The target is a DUF1018 domain-containing protein: MPVTTSQQRRQLYKLFAYNKETEALHVAHITGDQKKKTAQDLTMGQAGQLIKSLTTHWARFDKNNSQHKYILSLLMQLGWTERHDKYGTIADMDRLSAFLKSNKSPVPKPLQSMERVEVSKLISCLESMIGKKYAK

The starting binder is a nanobody: DVQLVESGGGLVQAGGSLRLSCAASGFTLSDYPMYWGRQAPGKGREWVSGIYTVGGSTYYADSVKGRFTISRDNAKNTLYLQMNNLKPEDTALYYCARFSVYYGAYFYWGQGTQVTVSS

A model of the two together, with the target as the first chain:
């Protein structure tokens, strides 16, 4: 069976925020083997399946991207929020993900796949929605 | 608001069955990897079972394989754990958890439901 690629492993490490306990759980999950604990233990097919399973949520943001950070503030203004046990009130990224997948989205692709111009289109859309909310 | 509310726990004789439910609100359950975990008194938490969104890939800890079945009903936004042939060592607080990557990888936990298996 073909072994996982370095690109697949790098993507998985990022998705797990480099947390080894989280990595071990998901590797055990996809392989069915609790003895397998690292992305290096995956076949190419297993790594692909795992990446796909973890990336079905379209609203993962890049904390180093200022446009993504601005989107978080727009969601707070829009009232798209949820409670987090550790961080209190936070942006509702599940709702943004559903919006991005819908036919209402100006850019129907995962946030991390958007170019700068595409993120700007999304920003403009959210700003317009905020304007309509407060114009009522 | 995001909520996970477990139910279906109780006292059962060894060899019996229970079905746990985890009602999710404030998010779409099928968009996230979902897990059942448990914690026995005085012991650390352990993962029991999980289910991914794509392909319905399921996970079972070795200690429960063949006895427990995870499932979900997307129309009801509810996760289930069917537990058959229960043993006293299955006694624990059972909780469901949503895996999230929003603010780094983390789990959102329910409050749990107690399962007690008498010999």
């Amino acid at each position: 069976m073909p072994v996982t690629t370095s690109q697949q492993r790098r993507q998985l490490y990022k998705l797990f925020a480099y947390n080894k306990e989280t990595e071990a759980l998901h590797v055990a999950h996809i392989t069915g083997d609790q003895k397998k604990k690292t992305a290096q233990d995956l076949t190419m097919g297993q790594a692909g399946q795992l990446i796909k399973s973890l990336t079905t949520h379209w609203a993962r943001f890049d904390k180093n991207n200022s446009q993504h950070k601005y989107i978080l503030s727009l969601l707070m203004q829009l009232g798209w929020t949820e409670r987090h046990d550790k961080y209190g009130t936070i942006a509702d990224m599940d709702r943004l993900s559903a919006f991005l997948k819908s036919n209402k989205s100006p850019v129907p692709k995962p946030l991390q796949s958007m170019e700068r111009v595409e993120v700007s289109k999304l920003i403009s859309c959210l700003e317009s929605m905020i304007g309509k909310k407060y114009a009522k | 608001d995001v909520q996970l509310v477990e139910s279906g726990g109780g006292l059962v004789q060894a060899g019996g069955s229970l079905r746990l439910s985890c009602a999710a609100s404030g998010f779409t359950l099928s968009d996230y990897p979902m897990y059942w975990g448990r914690q026995a008194p005085g012991k650390g938490r352990e993962w029991v079972s999980g289910i991914y969104t794509v392909g319905g890939s399921t996970y079972y800890a070795d200690s429960v394989k063949g006895r427990f079945t995870i499932s979900r009903d997307n129309a009801k936004n509810t996760l289930y754990l069917q537990m058959n042939n229960l043993k006293p060592e299955d006694t624990a607080l059972y909780y469901c958890a949503r895996f999230s990557v929003y603010y780094g990888a983390y789990f959102y936990w329910g409050q749990g439901t107690q399962v007690t298996v008498s010999s």

The site is largely helical. The binder's Tyr35, Tyr52 and Tyr59 gather around the target helix bearing His26 and His29. Its first recognition loop, CDR1, meets target Asp94 and Lys101, while CDR3 reaches target Phe16, His57, His84 and Ile90. Residues are numbered sequentially along each chain, without an antibody scheme. All structures and binding effects here are computed, not measured.

For the variant with glutamine in place of Tyr52, predicted affinity falls relative to the starting design. This CDR2 tyrosine hydrogen-bonds to target His26 and lies against His26, His29, Ile30, Leu50 and Ser53. Glutamine probably cannot fill that space, though the variant has no reliable pose to inspect. The starting design remains the template, the best design so far, on which each new variant is built.

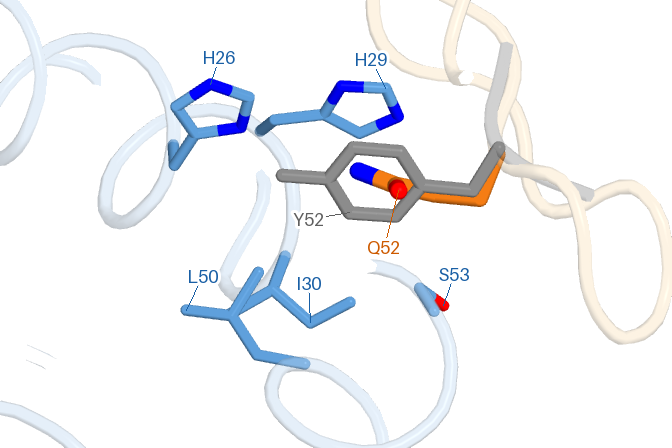
Glutamine (orange) in place of Tyr52 (gray), overlaid on the earlier pose, with target His26, His29, Ile30, Leu50 and Ser53 (blue). Only one of the repeated predictions is pictured each time, with dashes for its possible hydrogen bonds; the text follows the consensus of the predictions, so the two can differ.

With phenylalanine in place of Tyr102, the complex is predicted to form more readily. This CDR3 ring gives up its hydrogen bond to target His57 but still rests there, and now touches Ala59 and Met93 too. These nonpolar neighbors seem to suit a ring without a hydroxyl. The variant becomes the template.

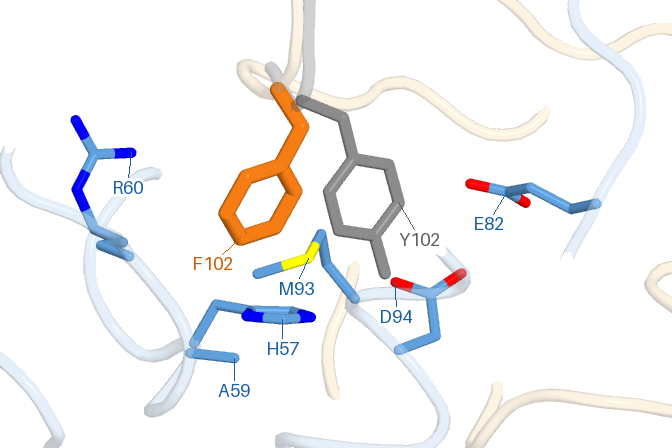
Phenylalanine in place of Tyr102, with target His57, Ala59 and Met93.

Isoleucine in place of Leu29, proline in place of Thr53 and arginine in place of Tyr106 are together computed to be favorable. Binder position 29 makes no lasting contact before or after, and position 53 only grazes the target. In CDR3, position 106 leaves target His84 without finding a steady partner. The contacts do not explain the gain, but all three mutations carry forward.

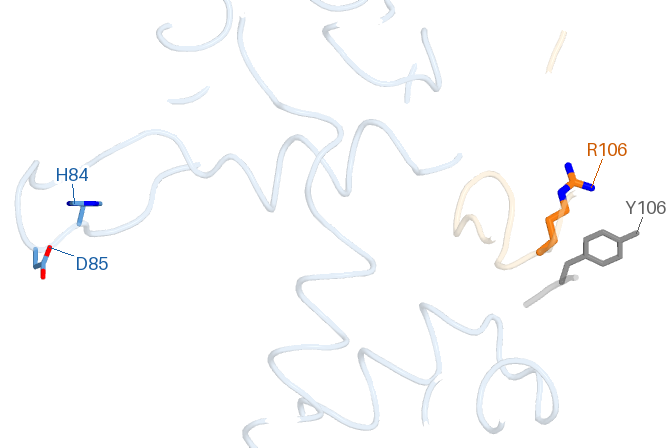
Arginine in place of Tyr106, with target His84 and Asp85.

For the variant with threonine in place of Val101, predicted affinity rises sharply. Similar in shape to valine, this CDR3 threonine stays against target Leu15 and adds a hydrogen bond to Arg60, a likely source of the gain. Binder Tyr103 also picks up target Tyr87. This is the new template.

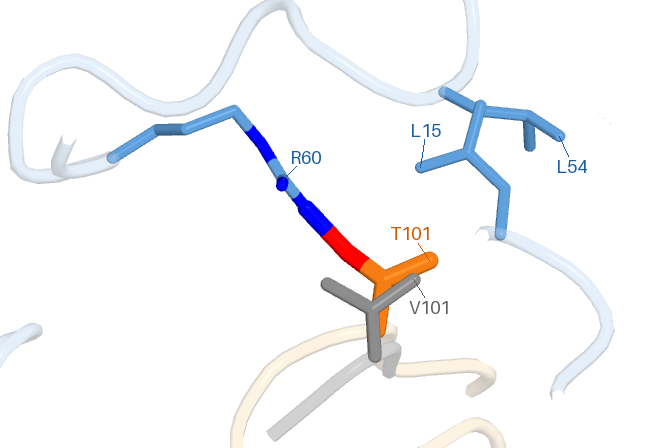
Threonine in place of Val101, with target Leu15, Leu54 and Arg60 and the old binder overlaid on the new pose.

With glycine in place of Tyr103, the modelled complex forms far less readily. The CDR3 ring lies against target His84, Tyr87 and Ile90, a surface glycine has no side chain to cover. A salt bridge that binder Arg106 makes to target Asp85 in the current template also disappears. The template stands.

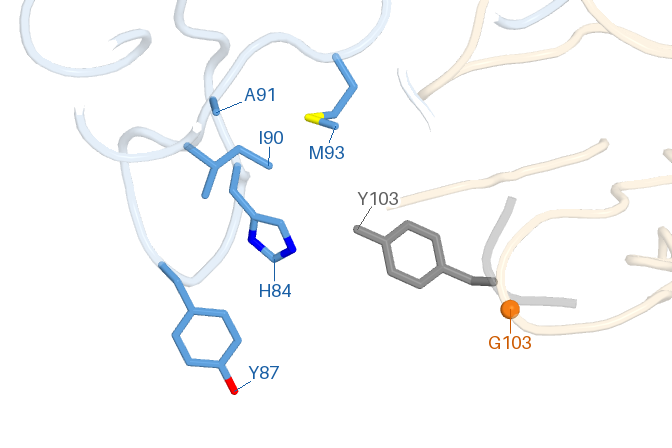
Glycine in place of Tyr103, with target His84, Tyr87 and Ile90.

Serine in place of Arg106 is predicted to be strongly unfavorable. Arginine hydrogen-bonds to target His84 and pairs with Asp85, whereas short, neutral serine holds neither. Binder Thr101 also loses its bond to target Arg60, suggesting that the CDR3 contacts depend on one another. Arginine stays.

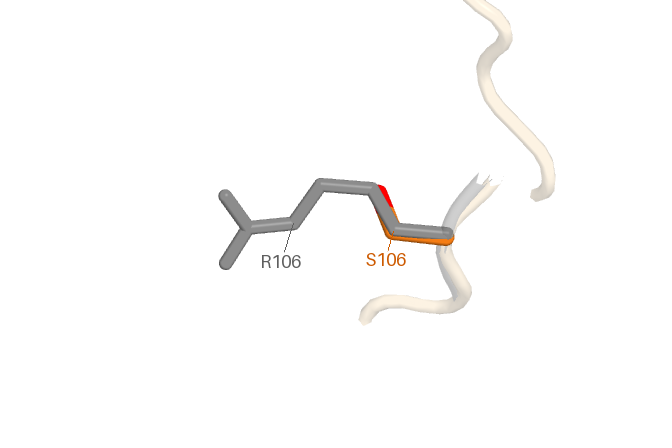
Serine in place of Arg106, with the old binder overlaid on the new pose.

For the variant with isoleucine in place of Tyr103, expected affinity falls steeply. Isoleucine retains target Tyr87 and Ile90 but misses His84, and the salt bridge from binder Arg106 is lost again. Hydrophobic character alone appears insufficient without the ring's reach, and tyrosine is kept.

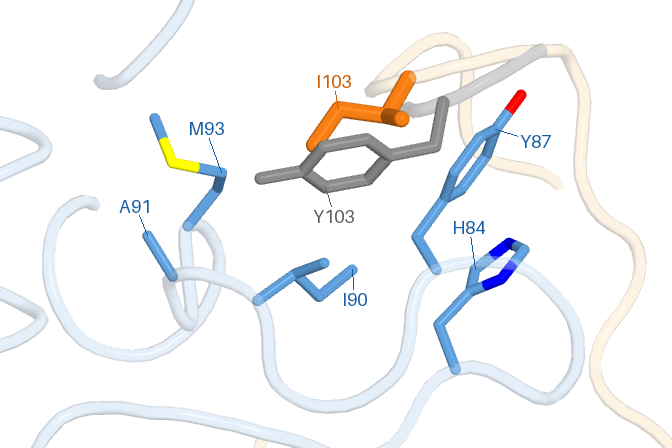
Isoleucine in place of Tyr103, with target His84, Tyr87 and Ile90.

With isoleucine in place of Tyr52, alanine in place of Thr101 and proline in place of Ala105, the complex is predicted to form much less readily. Isoleucine keeps only target His29 and Ser53, alanine cannot bond to Arg60, and proline leaves Phe16 and Ala17. The pose shifts as well, and no single mutation can be blamed. None is retained.

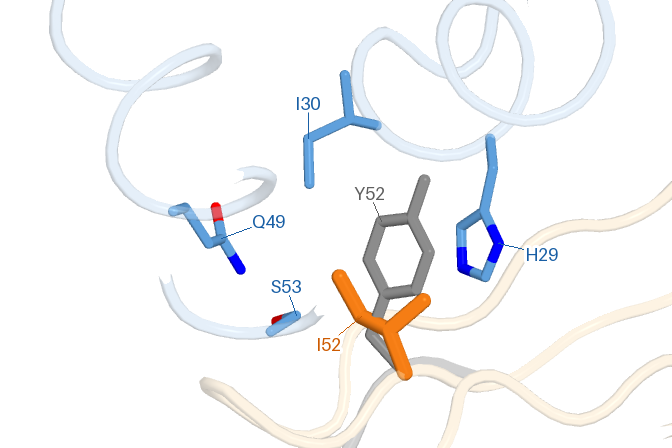
Isoleucine in place of Tyr52, with target His29, Ile30 and Ser53 and the old binder overlaid on the new pose.

Alanine in place of Gly50, threonine in place of Tyr59 and asparagine in place of Phe102 are together computed to be highly unfavorable. Both new CDR2 residues touch target His29, while binder Tyr35 loses its hydrogen bond there. Asparagine bonds to target His57 and keeps Met93 but gives up Ala59 and Arg60. The new contacts apparently cannot make up for two lost rings, and the template is unchanged.

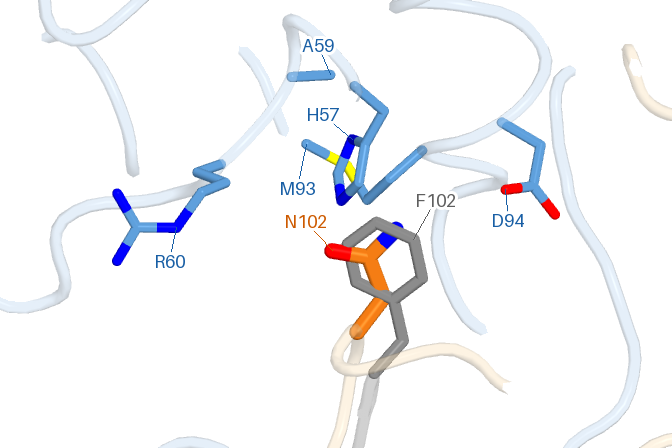
Asparagine in place of Phe102, with target His57, Ala59, Arg60 and Met93.

For the variant with only threonine in place of Tyr59, predicted affinity drops far below the template's. Threonine hydrogen-bonds to target His29 but loses Ala28 and Gln34. The binder's framework residues Asp62 and Lys65 also release target Gln34 and Gly32, respectively. Tyrosine, which is kept, seems to secure this whole edge.

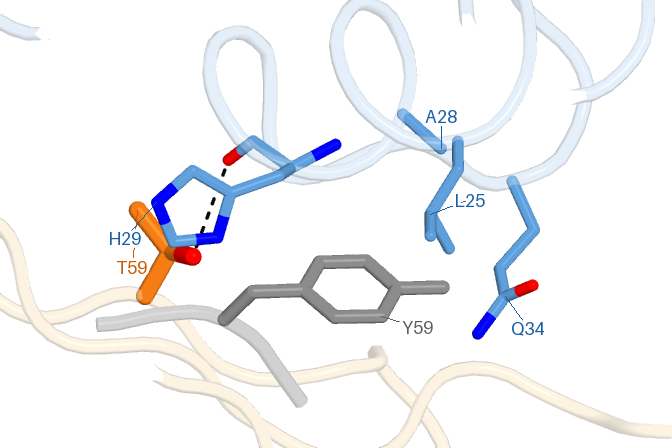
Threonine in place of Tyr59, with target Ala28, His29 and Gln34.

With leucine in place of Ala105, the modelled complex forms far less readily. The CDR3 methyl group sits against target Phe16 and Ala17, whereas leucine lies on Asn19 and Thr22, and binder Thr101 loses its bond to target Arg60. The original niche is probably too small for leucine. Alanine remains.

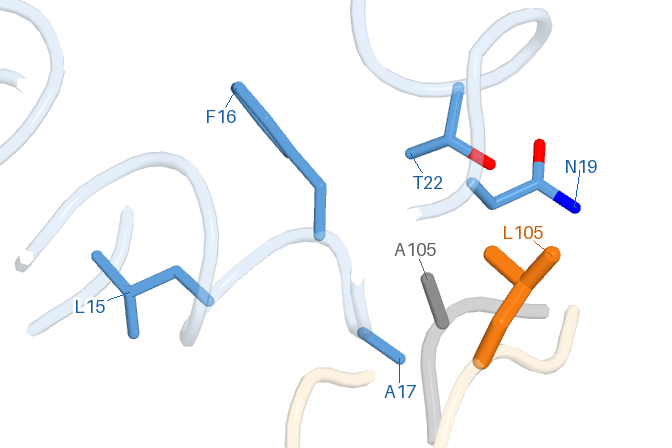
Leucine in place of Ala105, with target Phe16, Ala17, Asn19 and Thr22.

Asparagine in place of Asp31 is predicted to be strongly unfavorable. This CDR1 mutation turns a like-charge encounter with target Asp94 into a hydrogen bond. However, it loses the bond to target Ser97 and reduces the salt bridge with Lys101 to a hydrogen bond, while binder Tyr32 and Arg106 each lose a polar link. The charge seems worth its local repulsion, and aspartate stays.

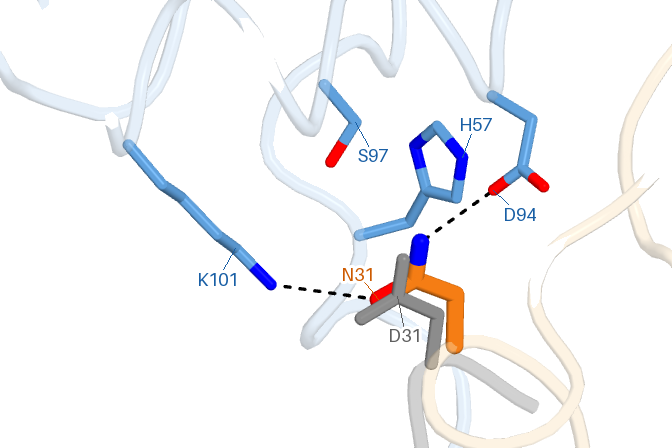
Asparagine in place of Asp31, with target Asp94, Ser97 and Lys101.

For the variant with tyrosine in place of Thr101, computed affinity falls sharply. The ring touches target Leu54, His57 and Arg60 and bonds to the His57 backbone, but forfeits Leu15 and the hydrogen bond to Arg60. Binder Arg106 loses its salt bridge, so the bulk may disturb the loop. Threonine is retained.

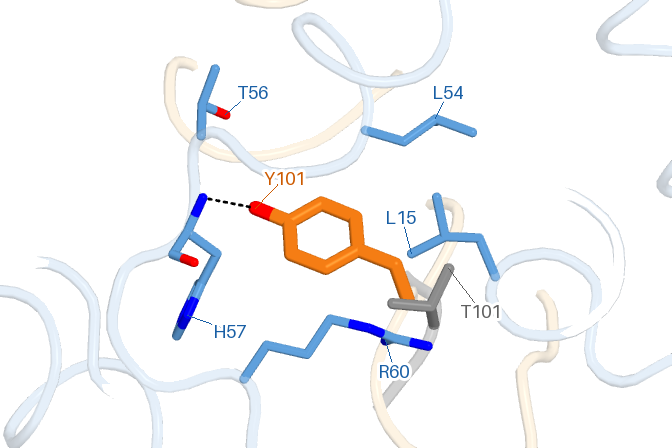
Tyrosine in place of Thr101, with target Leu15, Leu54, His57 and Arg60.

With tyrosine back in place of Arg106, the complex is expected to form much less readily. The ring rests on target His84 but supplies neither the hydrogen bond nor a charge to pair with Asp85. This reversal isolates the value of arginine in the current template, which keeps it.

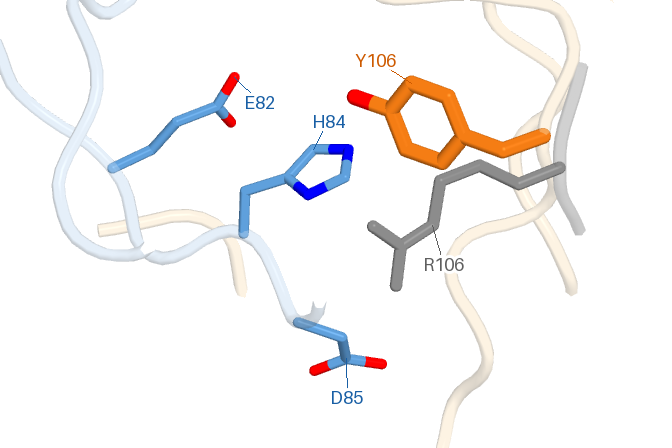
Tyrosine in place of Arg106, with target Glu82, His84 and Asp85.

Threonine in place of Pro53, valine in place of Thr101 and tyrosine in place of Arg106 are together predicted to be highly unfavorable. The restored CDR2 threonine bonds to target Thr56 and the Ser53 backbone. That apparently cannot offset the lost polar links from CDR3 to target Arg60, His84 and Asp85. The template stands.

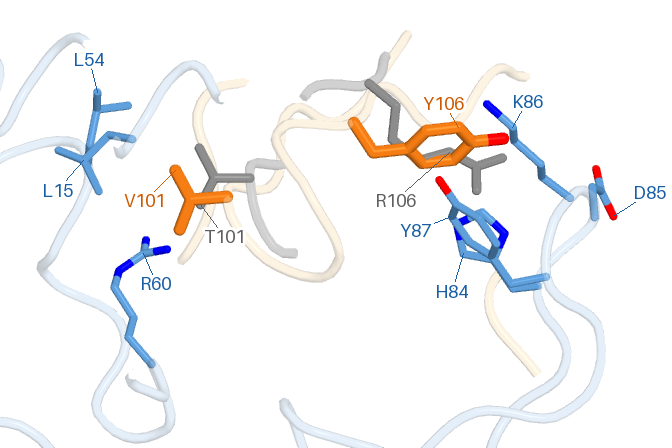
Valine in place of Thr101 and tyrosine in place of Arg106, with target Leu15, Arg60, His84 and Asp85.

For the variant with asparagine in place of Tyr52, predicted affinity falls steeply. No dependable pose emerges, so its contacts are unknown. As with glutamine, an amide seems a poor substitute for a ring lodged among target His26, Ile30 and Leu50. Tyrosine stays.

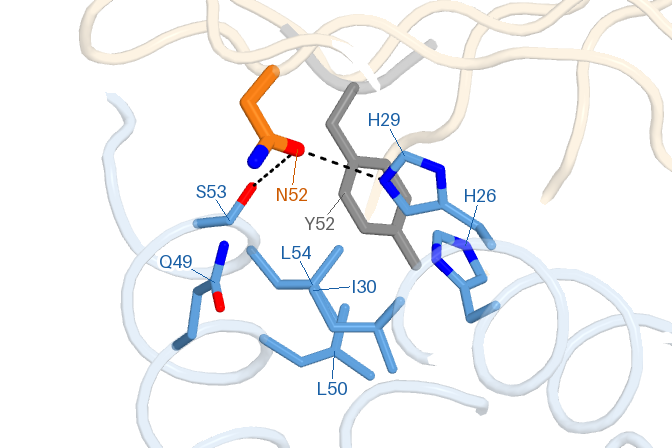
Asparagine in place of Tyr52, with target His26, His29, Ile30 and Leu50.

With threonine in place of Tyr59, arginine in place of Thr101 and serine in place of Arg106, the modelled complex forms far less readily. The binder cannot be placed with confidence. The mutations at 59 and 106 are each costly alone, so the effect of arginine at 101 cannot be separated out. None carries forward.

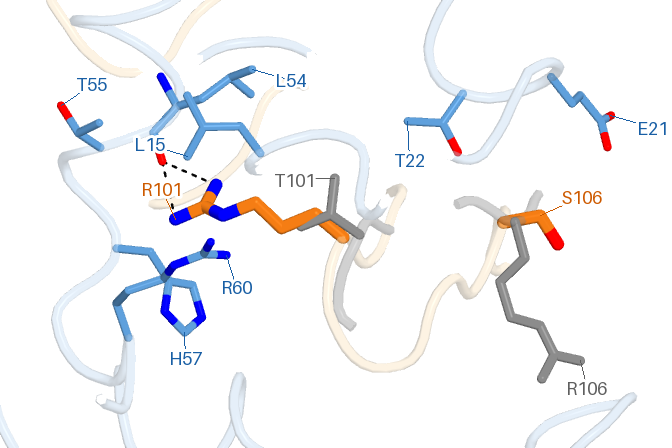
Arginine in place of Thr101 and serine in place of Arg106, with target Leu15, Glu21, His57 and Arg60.

Arginine in place of Phe27, lysine in place of Tyr32 and valine in place of Thr101 are together computed to be strongly unfavorable. In CDR1, arginine gains salt bridges to target Glu82, Asp92 and Asp94, but lysine lacks tyrosine's hydrogen bonds to His57 and Asp94. Valine loses the bond to target Arg60. The added charge pairing does not rescue this combination, and it is set aside.

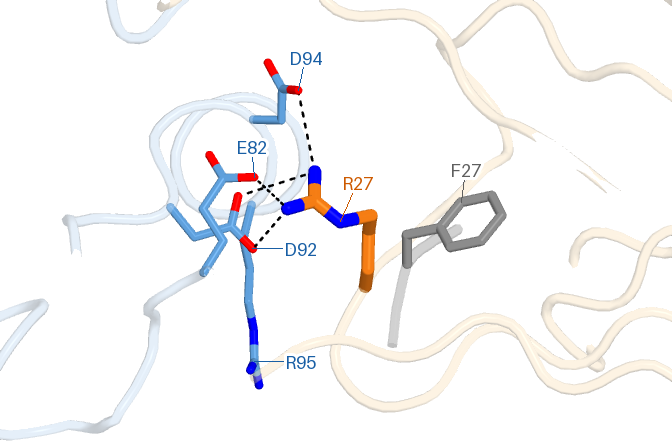
Arginine in place of Phe27, with target Glu82, Asp92 and Asp94.

The best design overall carries Ile29, Pro53, Thr101, Phe102 and Arg106, has a confidently modelled interface, and is predicted to bind far better than the starting nanobody: DVQLVESGGGLVQAGGSLRLSCAASGFTISDYPMYWGRQAPGKGREWVSGIYPVGGSTYYADSVKGRFTISRDNAKNTLYLQMNNLKPEDTALYYCARFSTFYGARFYWGQGTQVTVSS

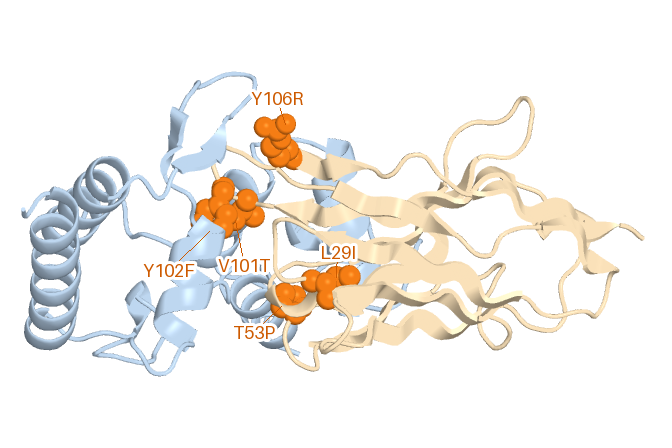
The final complex, with the target pale blue, the binder pale orange and the side chains that differ from the start as orange spheres.

The predictions favor a binder that covers this target with aromatic rings. Tyr52 and Tyr59 hold the region around target His29, Tyr103 spans target His84, Tyr87 and Ile90, and position 102 does better with phenylalanine than tyrosine beside target Ala59 and Met93. Around these rings, the favored polar partners are specific: aspartate at 31 for target Lys101, a compact threonine at 101 for target Arg60, and arginine at 106 for target His84 and Asp85. The separate value of binder Ile29 and Pro53 is unresolved.

The predictions argue against smaller, nonaromatic side chains at binder positions 52, 59 and 103, extra bulk at 101 or 105, and loss of charge at 31 or 106. A new hydrogen bond or salt bridge is best weighed against the contacts that disappear with it, including those elsewhere in the interface.